# Nanobody mutations at the interface with HPr

The target is the phosphocarrier protein HPr from Rossellomorea.

Target sequence: MRVQKVNICLIRGLSATNTSYFVQRARSFSSHVTLYKEGCCANGKDLMEVLDLDVRFGNHVTVMTEGEDESHAIVALVALLSGS

Starting nanobody, numbered sequentially along the chain: QVQLVESGGGLVQAGGSLRLSCAASGFTLSLAALAWFRRAPGKEREFVAAIQWFFGTTYYADSVKGRFTISRDHAKNTVSLQMNSLRPEDTAVYYCAAARYPTRYPAEEEKYDYWGQGTRVTVSA

Structure prediction before any mutation:
């Protein structure tokens, strides 16, 4: 398991377009992906759950990955959330 | 090899208190969501409370909110349900359940992969 807290540096946060890209990237990994924000969690591979989390610029989000490629998944997904 | 073992059930009078425990083994608790469900005689199983192990977030059914408290013990790898101000309608078999990962829908039975055998709680008038 890998866990990392991220300060969201995407100016539009996870907009509909950005969320689609994030979920697509998350689905490319075999690892399970969980996003956690302010007492709510979302399956990072589920578009509607991530949209409902309402992630905005400047929010703090915790990413959790677990599986065979968890270390590659956490690096890639944190980079997306940080605006890289 | 996942095992969930409930304990602490028994007979108690209305207005009394009881503490249930669920000992979990055979999987990584830090990834899990754990819950209590209950089945009253002749009724379908219903959600009582849940906790996301790593994040510590708790959830309660409206019927038990303010009376029941779910908690975790990192040292013992247990989840507990403190039940206060018990009522006859709380009479049920209480089940511990576990999901492998945190879930946004902790009240949905289908989110839980592992179930204990249950412990009986009887609340007399």
């Amino acid at each position: 398991m890998r866990v990392q807290k991220v300060n969201i540096c995407l100016i539009r946060g996870l907009s509909a377009t950005n969320t689609s890209y994030f979920v697509q990237r998350a689905r490319s990994f075999s690892s399970h992906v969980t996003l956690y924000k302010e007492g709510c969690c979302a399956n990072g591979k589920d578009l509607m759950e991530v949209l409902d989390l309402d992630v905005r610029f400047g929010n703090h989000v915790t990413v959790m990955t677990e599986g065979e490629d968890e270390s590659h998944a956490i690096v890639a997904l944190v980079a997306l959330l940080s605006g890289s | 090899q996942v095992q969930l073992v409930e304990s602490g059930g028994g007979l108690v009078q209305a207005g009394g208190s009881l503490r249930l425990s669920c000992a979990a083994s055979g999987f990584t608790l830090s990834l899990a969501a754990l819950a209590w469900f209950r089945r009253a005689p002749g009724k379908e199983r219903e959600f009582v409370a849940a906790i996301q192990w790593f994040f510590g977030t708790t959830y309660y059914a409206d019927s038990v909110k303010g009376r029941f408290t779910i908690s975790r013990d990192h040292a013992k790898n247990t989840v507990s349900l403190q039940m206060n101000s018990l009522r006859p309608e709380d009479t049920a078999v209480y089940y511990c359940a576990a999901a492998r990962y945190p879930t946004r829908y902790p009240a949905e039975e289908e989110k839980y992969d592992y179930w204990g055998q249950g412990t009986r709680v009887t609340v007399s008038a």

All structures and binding effects described here are computational predictions, with no experimental measurement behind them.

## CDR2 and CDR3 across the binding face

The first variant carries F55Y in the binder's CDR2, where the phenylalanine rests against target Y36 and T62. Compared with the template (the best design so far, here the starting nanobody), it is computed to be strongly unfavorable. No reliable bound arrangement emerges. Since tyrosine adds only a hydroxyl, a plausible inference is that the site lacks either the room or a hydrogen-bond partner for that group.

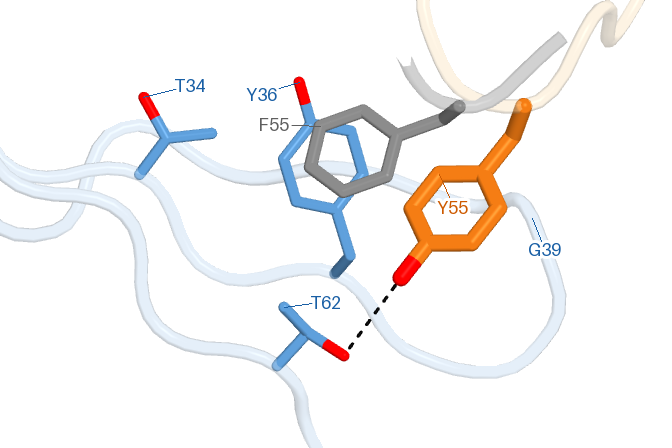
Binder F55Y beside target T34, Y36, G39 and T62, with the old side chain in gray, the new one in orange and target residues in blue. Dashes in these pictures mark polar contacts in a single prediction; the description keeps to bonds found in a majority of the models.

P102W replaces a CDR3 proline that lies against target T34, C41 and M64. This mutation is computed to be unfavorable, and the template keeps its proline. Where the tryptophan would sit is uncertain. Proline is compact and restricts the backbone, so a large indole could crowd the target, loosen the loop, or both.

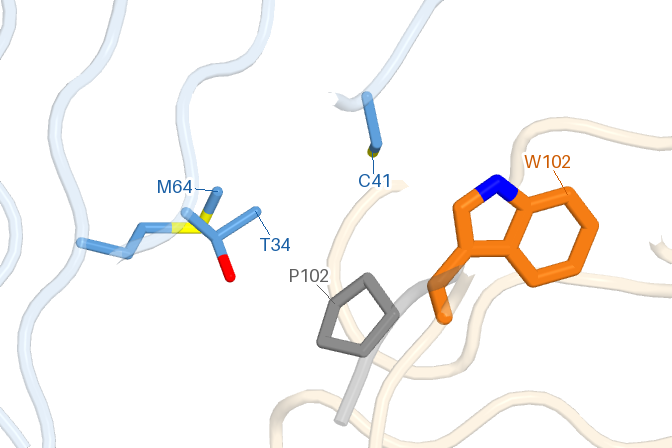
Binder P102W with target T34, C41 and M64.

Further along CDR3, Y105F removes the hydroxyl from a tyrosine that leans on E49 in a target helix. The effect is computed to be roughly neutral, so the template is unchanged. The phenylalanine only grazes E49, and binder F54 loses contact with target M1. Meanwhile, binder F55 reaches target M64, and binder R104 gains a hydrogen bond to the target's E49 backbone and a salt bridge with its D52. These shifts may offset one another, and the hydroxyl appears dispensable in this setting.

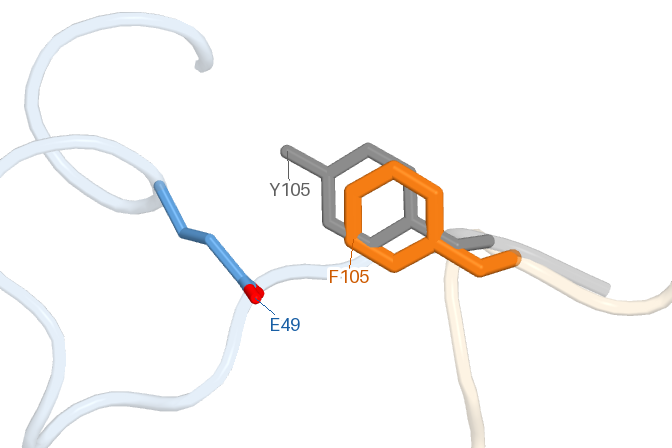
Binder Y105F next to target E49.

Y101L alters a CDR3 tyrosine that sits against target H32 and E66 and also hydrogen-bonds to E66. Leucine is computed to be highly unfavorable here, and the variant has no dependable bound structure. Leucine offers neither a flat ring nor a hydroxyl, so the loss of either feature could account for the result.

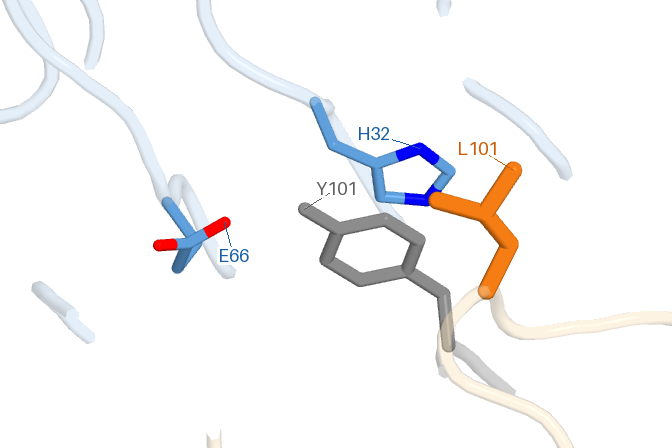
Binder Y101L, superimposed on the template's pose, with target H32 and E66.

Back in CDR2, F54L changes a ring that contacts target M1 and V3. The substitution is computed to be unfavorable, and its contacts cannot be assigned with confidence. Leucine preserves the nonpolar character, which suggests that this patch also depends on the reach or broad face of phenylalanine.

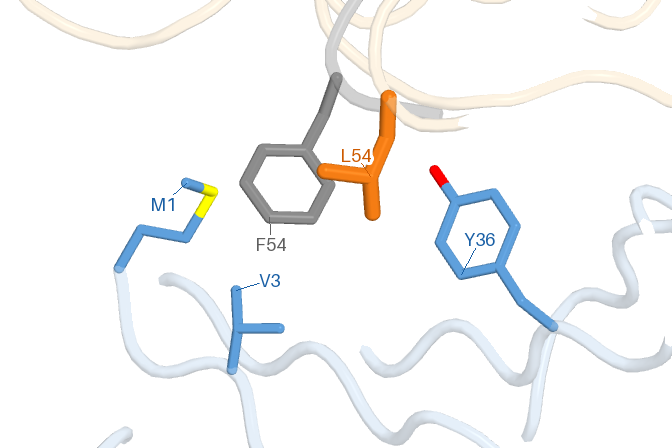
Binder F54L near target M1, V3 and Y36.

Binder T57, also in CDR2, hydrogen-bonds to target Y36 and lies against the target's loop residue G39. Its mutation T57P is computed to be unfavorable. The modelled complex is too uncertain to interpret, but proline has neither a hydroxyl nor a backbone NH. It probably gives up the hydrogen bond and may also distort CDR2.

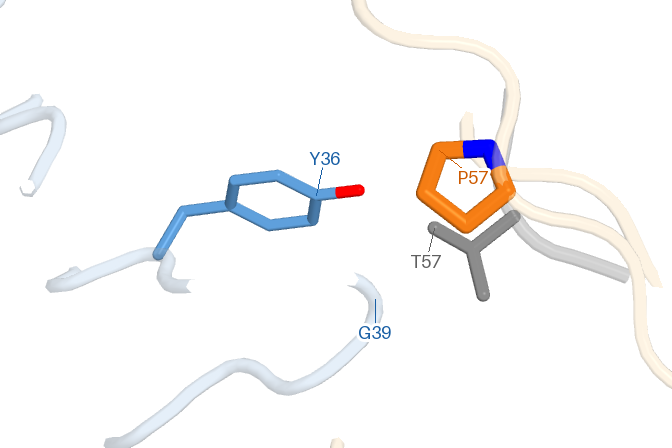
Binder T57P with target Y36 and G39.

## CDR3 and the target's acidic side chains

The template is still the starting nanobody. Y105D puts an aspartate in place of the binder ring that rests on target E49, and the result is computed to be unfavorable. The new side chain cannot be placed reliably. Likely costs are the loss of the ring's surface and the arrival of a negative charge near target E49 and D52.

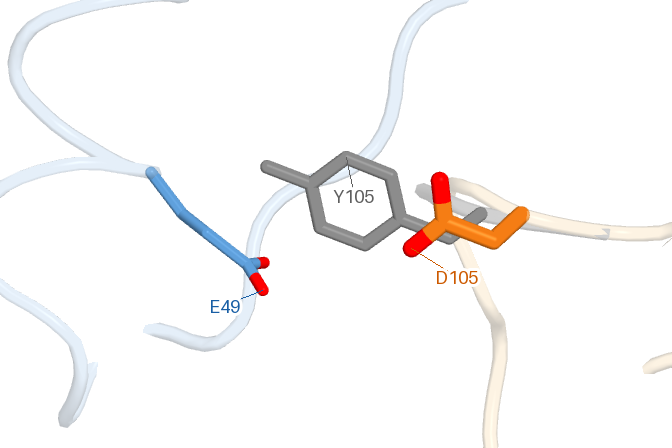
Binder Y105D beside target E49.

R104Q replaces a binder arginine that hydrogen-bonds to the backbone of target C41 and lies along target E49. Glutamine is computed to be unfavorable, with no well-defined binding geometry. It can still donate hydrogen bonds, but it is shorter and neutral. Arginine may suit this site because it can reach the target backbone while complementing the acidic residues nearby.

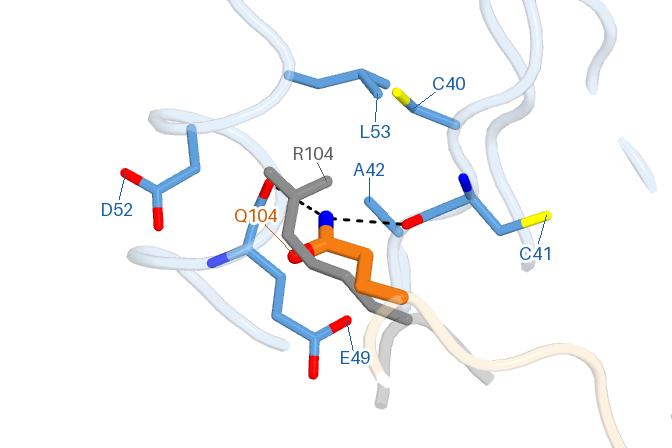
Binder R104Q among target C40, C41, A42, E49, D52 and L53.

R100H changes another CDR3 arginine, one that makes only glancing contact with target E66. The variant is computed to be unfavorable and yields no trustworthy model of the complex. So slight a contact does not explain the outcome. Longer-range attraction to the target, or a role in shaping CDR3, is possible.

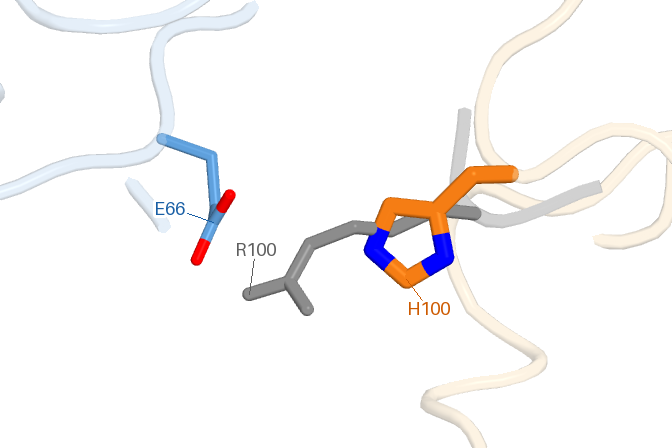
Binder R100H and target E66.

## CDR1 and CDR2 on the patch around M1, Y36 and M64

F55W enlarges the binder ring that meets target Y36 and T62. Tryptophan is computed to be unfavorable, though less severely than tyrosine. Its position on the target remains unresolved. Both replacements add bulk and a polar group, which suggests that a plain phenyl ring fits this spot more closely.

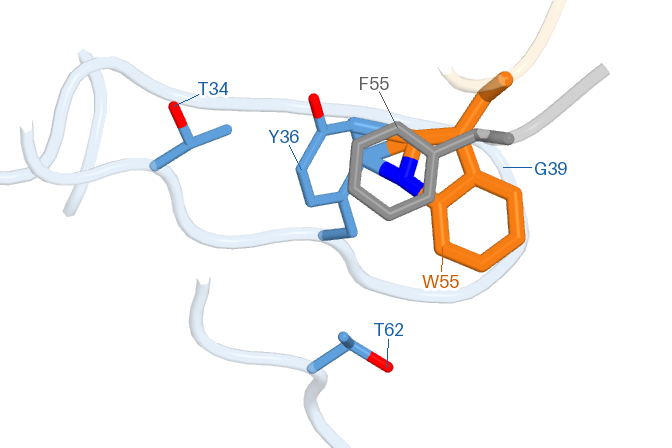
Binder F55W with target T34, Y36, G39 and T62.

In CDR1, L31V shortens a leucine that touches target M1, M64 and E66. This chemically modest change is computed to be strongly unfavorable, and no bound arrangement is predicted with confidence. Valine branches closer to the backbone and reaches less far, so it may fall short of the surface that leucine covers.

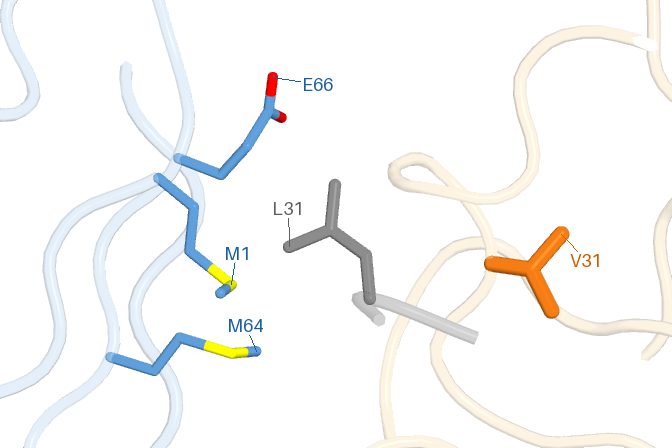
Binder L31V, overlaid on the template's pose, with target M1, M64 and E66.

F54V puts a small branched side chain where the binder's phenylalanine meets target M1 and V3. It is computed to be highly unfavorable, and the valine's contacts are uncertain. The order at this position is phenylalanine, then leucine, then valine, consistent with a penalty that grows as nonpolar surface is removed.

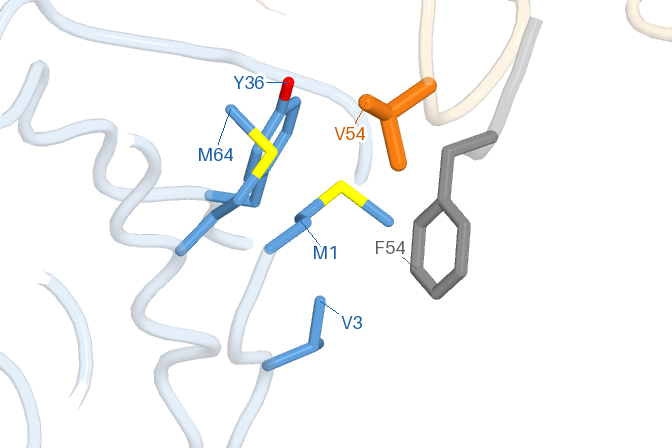
Binder F54V near target M1, V3, Y36 and M64.

## CDR2 beside target C41

Q52I replaces a CDR2 glutamine that only brushes target C41. The mutation is computed to be strongly favorable, and this variant becomes the template. Isoleucine settles against C41, binder F54 and F55 both gain contact with target M64, and binder R104 gains contact with target C40. Binder P102, in turn, loses its contacts with target T34 and M64. Cysteine is fairly nonpolar, so isoleucine is probably a better neighbor than an amide that is costly to remove from water. The wider shifts suggest that it also helps seat the CDR2 rings.

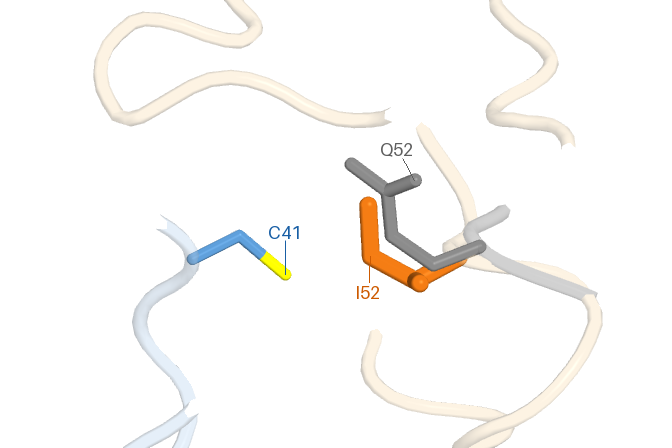
Binder Q52I beside target C41.

On the new template, I52E exchanges the isoleucine lying against target C41 for glutamate. The exchange is computed to be strongly unfavorable, so isoleucine stays. No convincing bound structure is obtained. Glutamate resembles the original glutamine in shape but is charged, and burying that charge without a partner is a likely cost. All three residues seen here fit a preference for a nonpolar side chain.

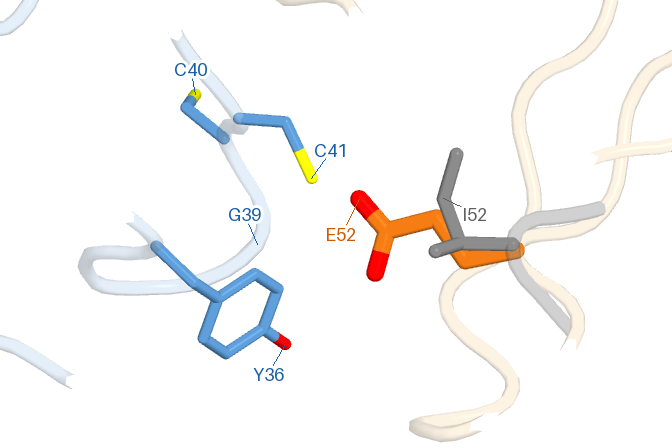
Binder I52E, superimposed on the template's pose, with target Y36, G39, C40 and C41.

## CDR3 along the helix bearing E49 and D52

T103S removes a methyl group from a binder threonine in marginal contact with target C41 and E49. Serine is computed to be favorable and joins I52 in the template. It skims the same target residues, so the contacts do not explain the gain. An unbranched side chain might let the loop adopt its bound shape more easily, but this is conjecture.

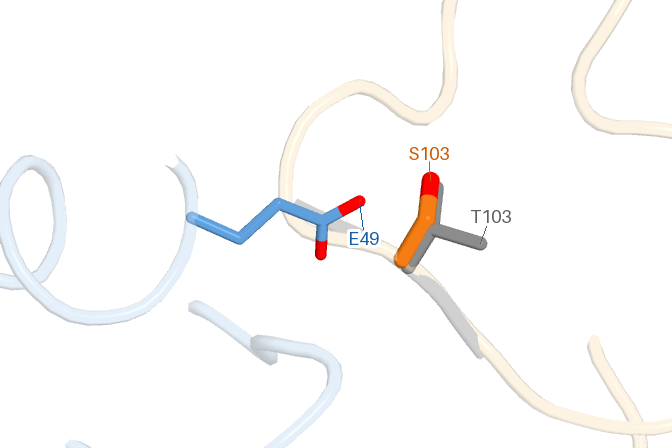
Binder T103S next to target E49.

In the template carrying Q52I+T103S, binder Y105 rests on target E49 and also hydrogen-bonds to target D52. Y105H is computed to be unfavorable against this template and is not carried forward. Histidine hardly reaches E49, and the bond to D52 is gone. Given that phenylalanine is tolerated on the earlier template, the smaller, more polar ring may matter as much as the missing bond.

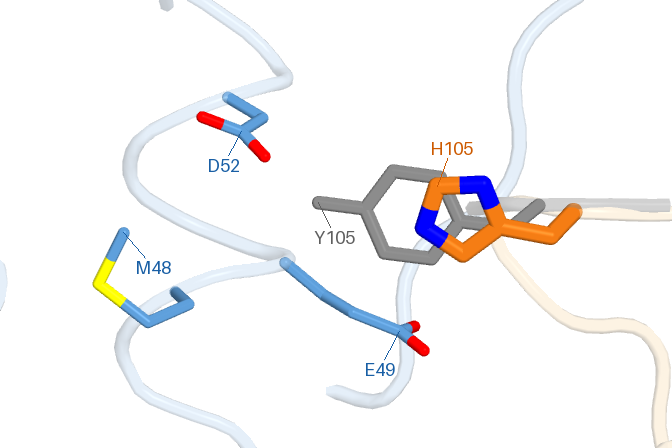
Binder Y105H with target M48, E49 and D52.

Y105R places a positive charge at the same binder position, replacing the tyrosine that contacts target E49 and bonds to D52. Arginine is computed to be highly unfavorable, and tyrosine is retained. The new side chain forms a salt bridge with D52 but no longer lies against E49. The ion pair may not repay the loss of the ring and the cost of ordering and desolvating a flexible, charged side chain. A salt bridge in a model does not by itself imply stronger predicted binding.

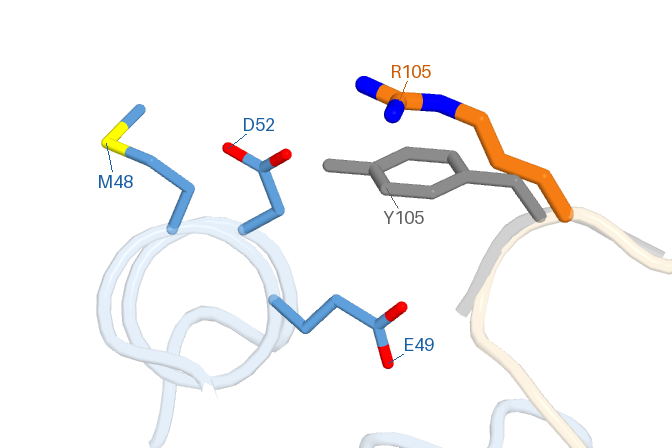
Binder Y105R alongside target M48, E49 and D52.

## The interface as a whole

The best design overall carries Q52I+T103S. Relative to the starting nanobody, it is computed to be strongly favorable, with the larger step coming from Q52I. Its interface is predicted with moderate confidence.

Final nanobody sequence: QVQLVESGGGLVQAGGSLRLSCAASGFTLSLAALAWFRRAPGKEREFVAAIIWFFGTTYYADSVKGRFTISRDHAKNTVSLQMNSLRPEDTAVYYCAAARYPSRYPAEEEKYDYWGQGTRVTVSA

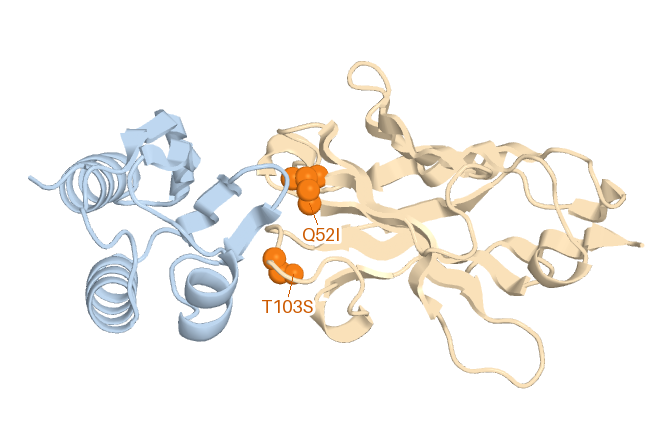
The whole final complex, with the target in pale blue, the binder in pale orange and the side chains changed by Q52I+T103S as orange spheres.

The predictions favor a binder that covers the target's strands and neighboring M1 with closely sized nonpolar side chains. Binder L31 meets target M1 and E66, and binder I52 meets target C41. Binder F54 covers target M1, V3 and M64, while binder F55 covers target Y36, T62 and M64. The preferred residues are leucine at 31, isoleucine at 52 and phenylalanine at both 54 and 55. Changes to avoid are smaller side chains at 31 or 54, a polar or acidic one at 52, and larger, more polar rings at 55.

Polar contacts accompany this patch. Binder T57 hydrogen-bonds to target Y36, and binder Y101 rests on target H32 while bonding to E66. Binder R104 lies along target C40, C41 and E49 and makes hydrogen bonds involving backbone atoms with C41, E49 and D52. The predictions favor keeping threonine over proline at 57, tyrosine over leucine at 101, and the long, positive arginine over glutamine at 104. The final model also shows binder Y59 bonding to the backbone of target G39 and binder K111 forming a salt bridge with target E49, although no variant tests either position.

Elsewhere in CDR3, the predictions favor compact residues: proline at 102, against target T34 and C41, and serine at 103. Arginine is preferred to histidine at 100 despite its slight contact. At binder position 105, the preference is for an uncharged aromatic ring, either tyrosine or, on the starting template, phenylalanine. Aspartate, histidine and arginine are all disfavored there, so the acidity of the target helix alone is a poor guide to the side chain that should face it.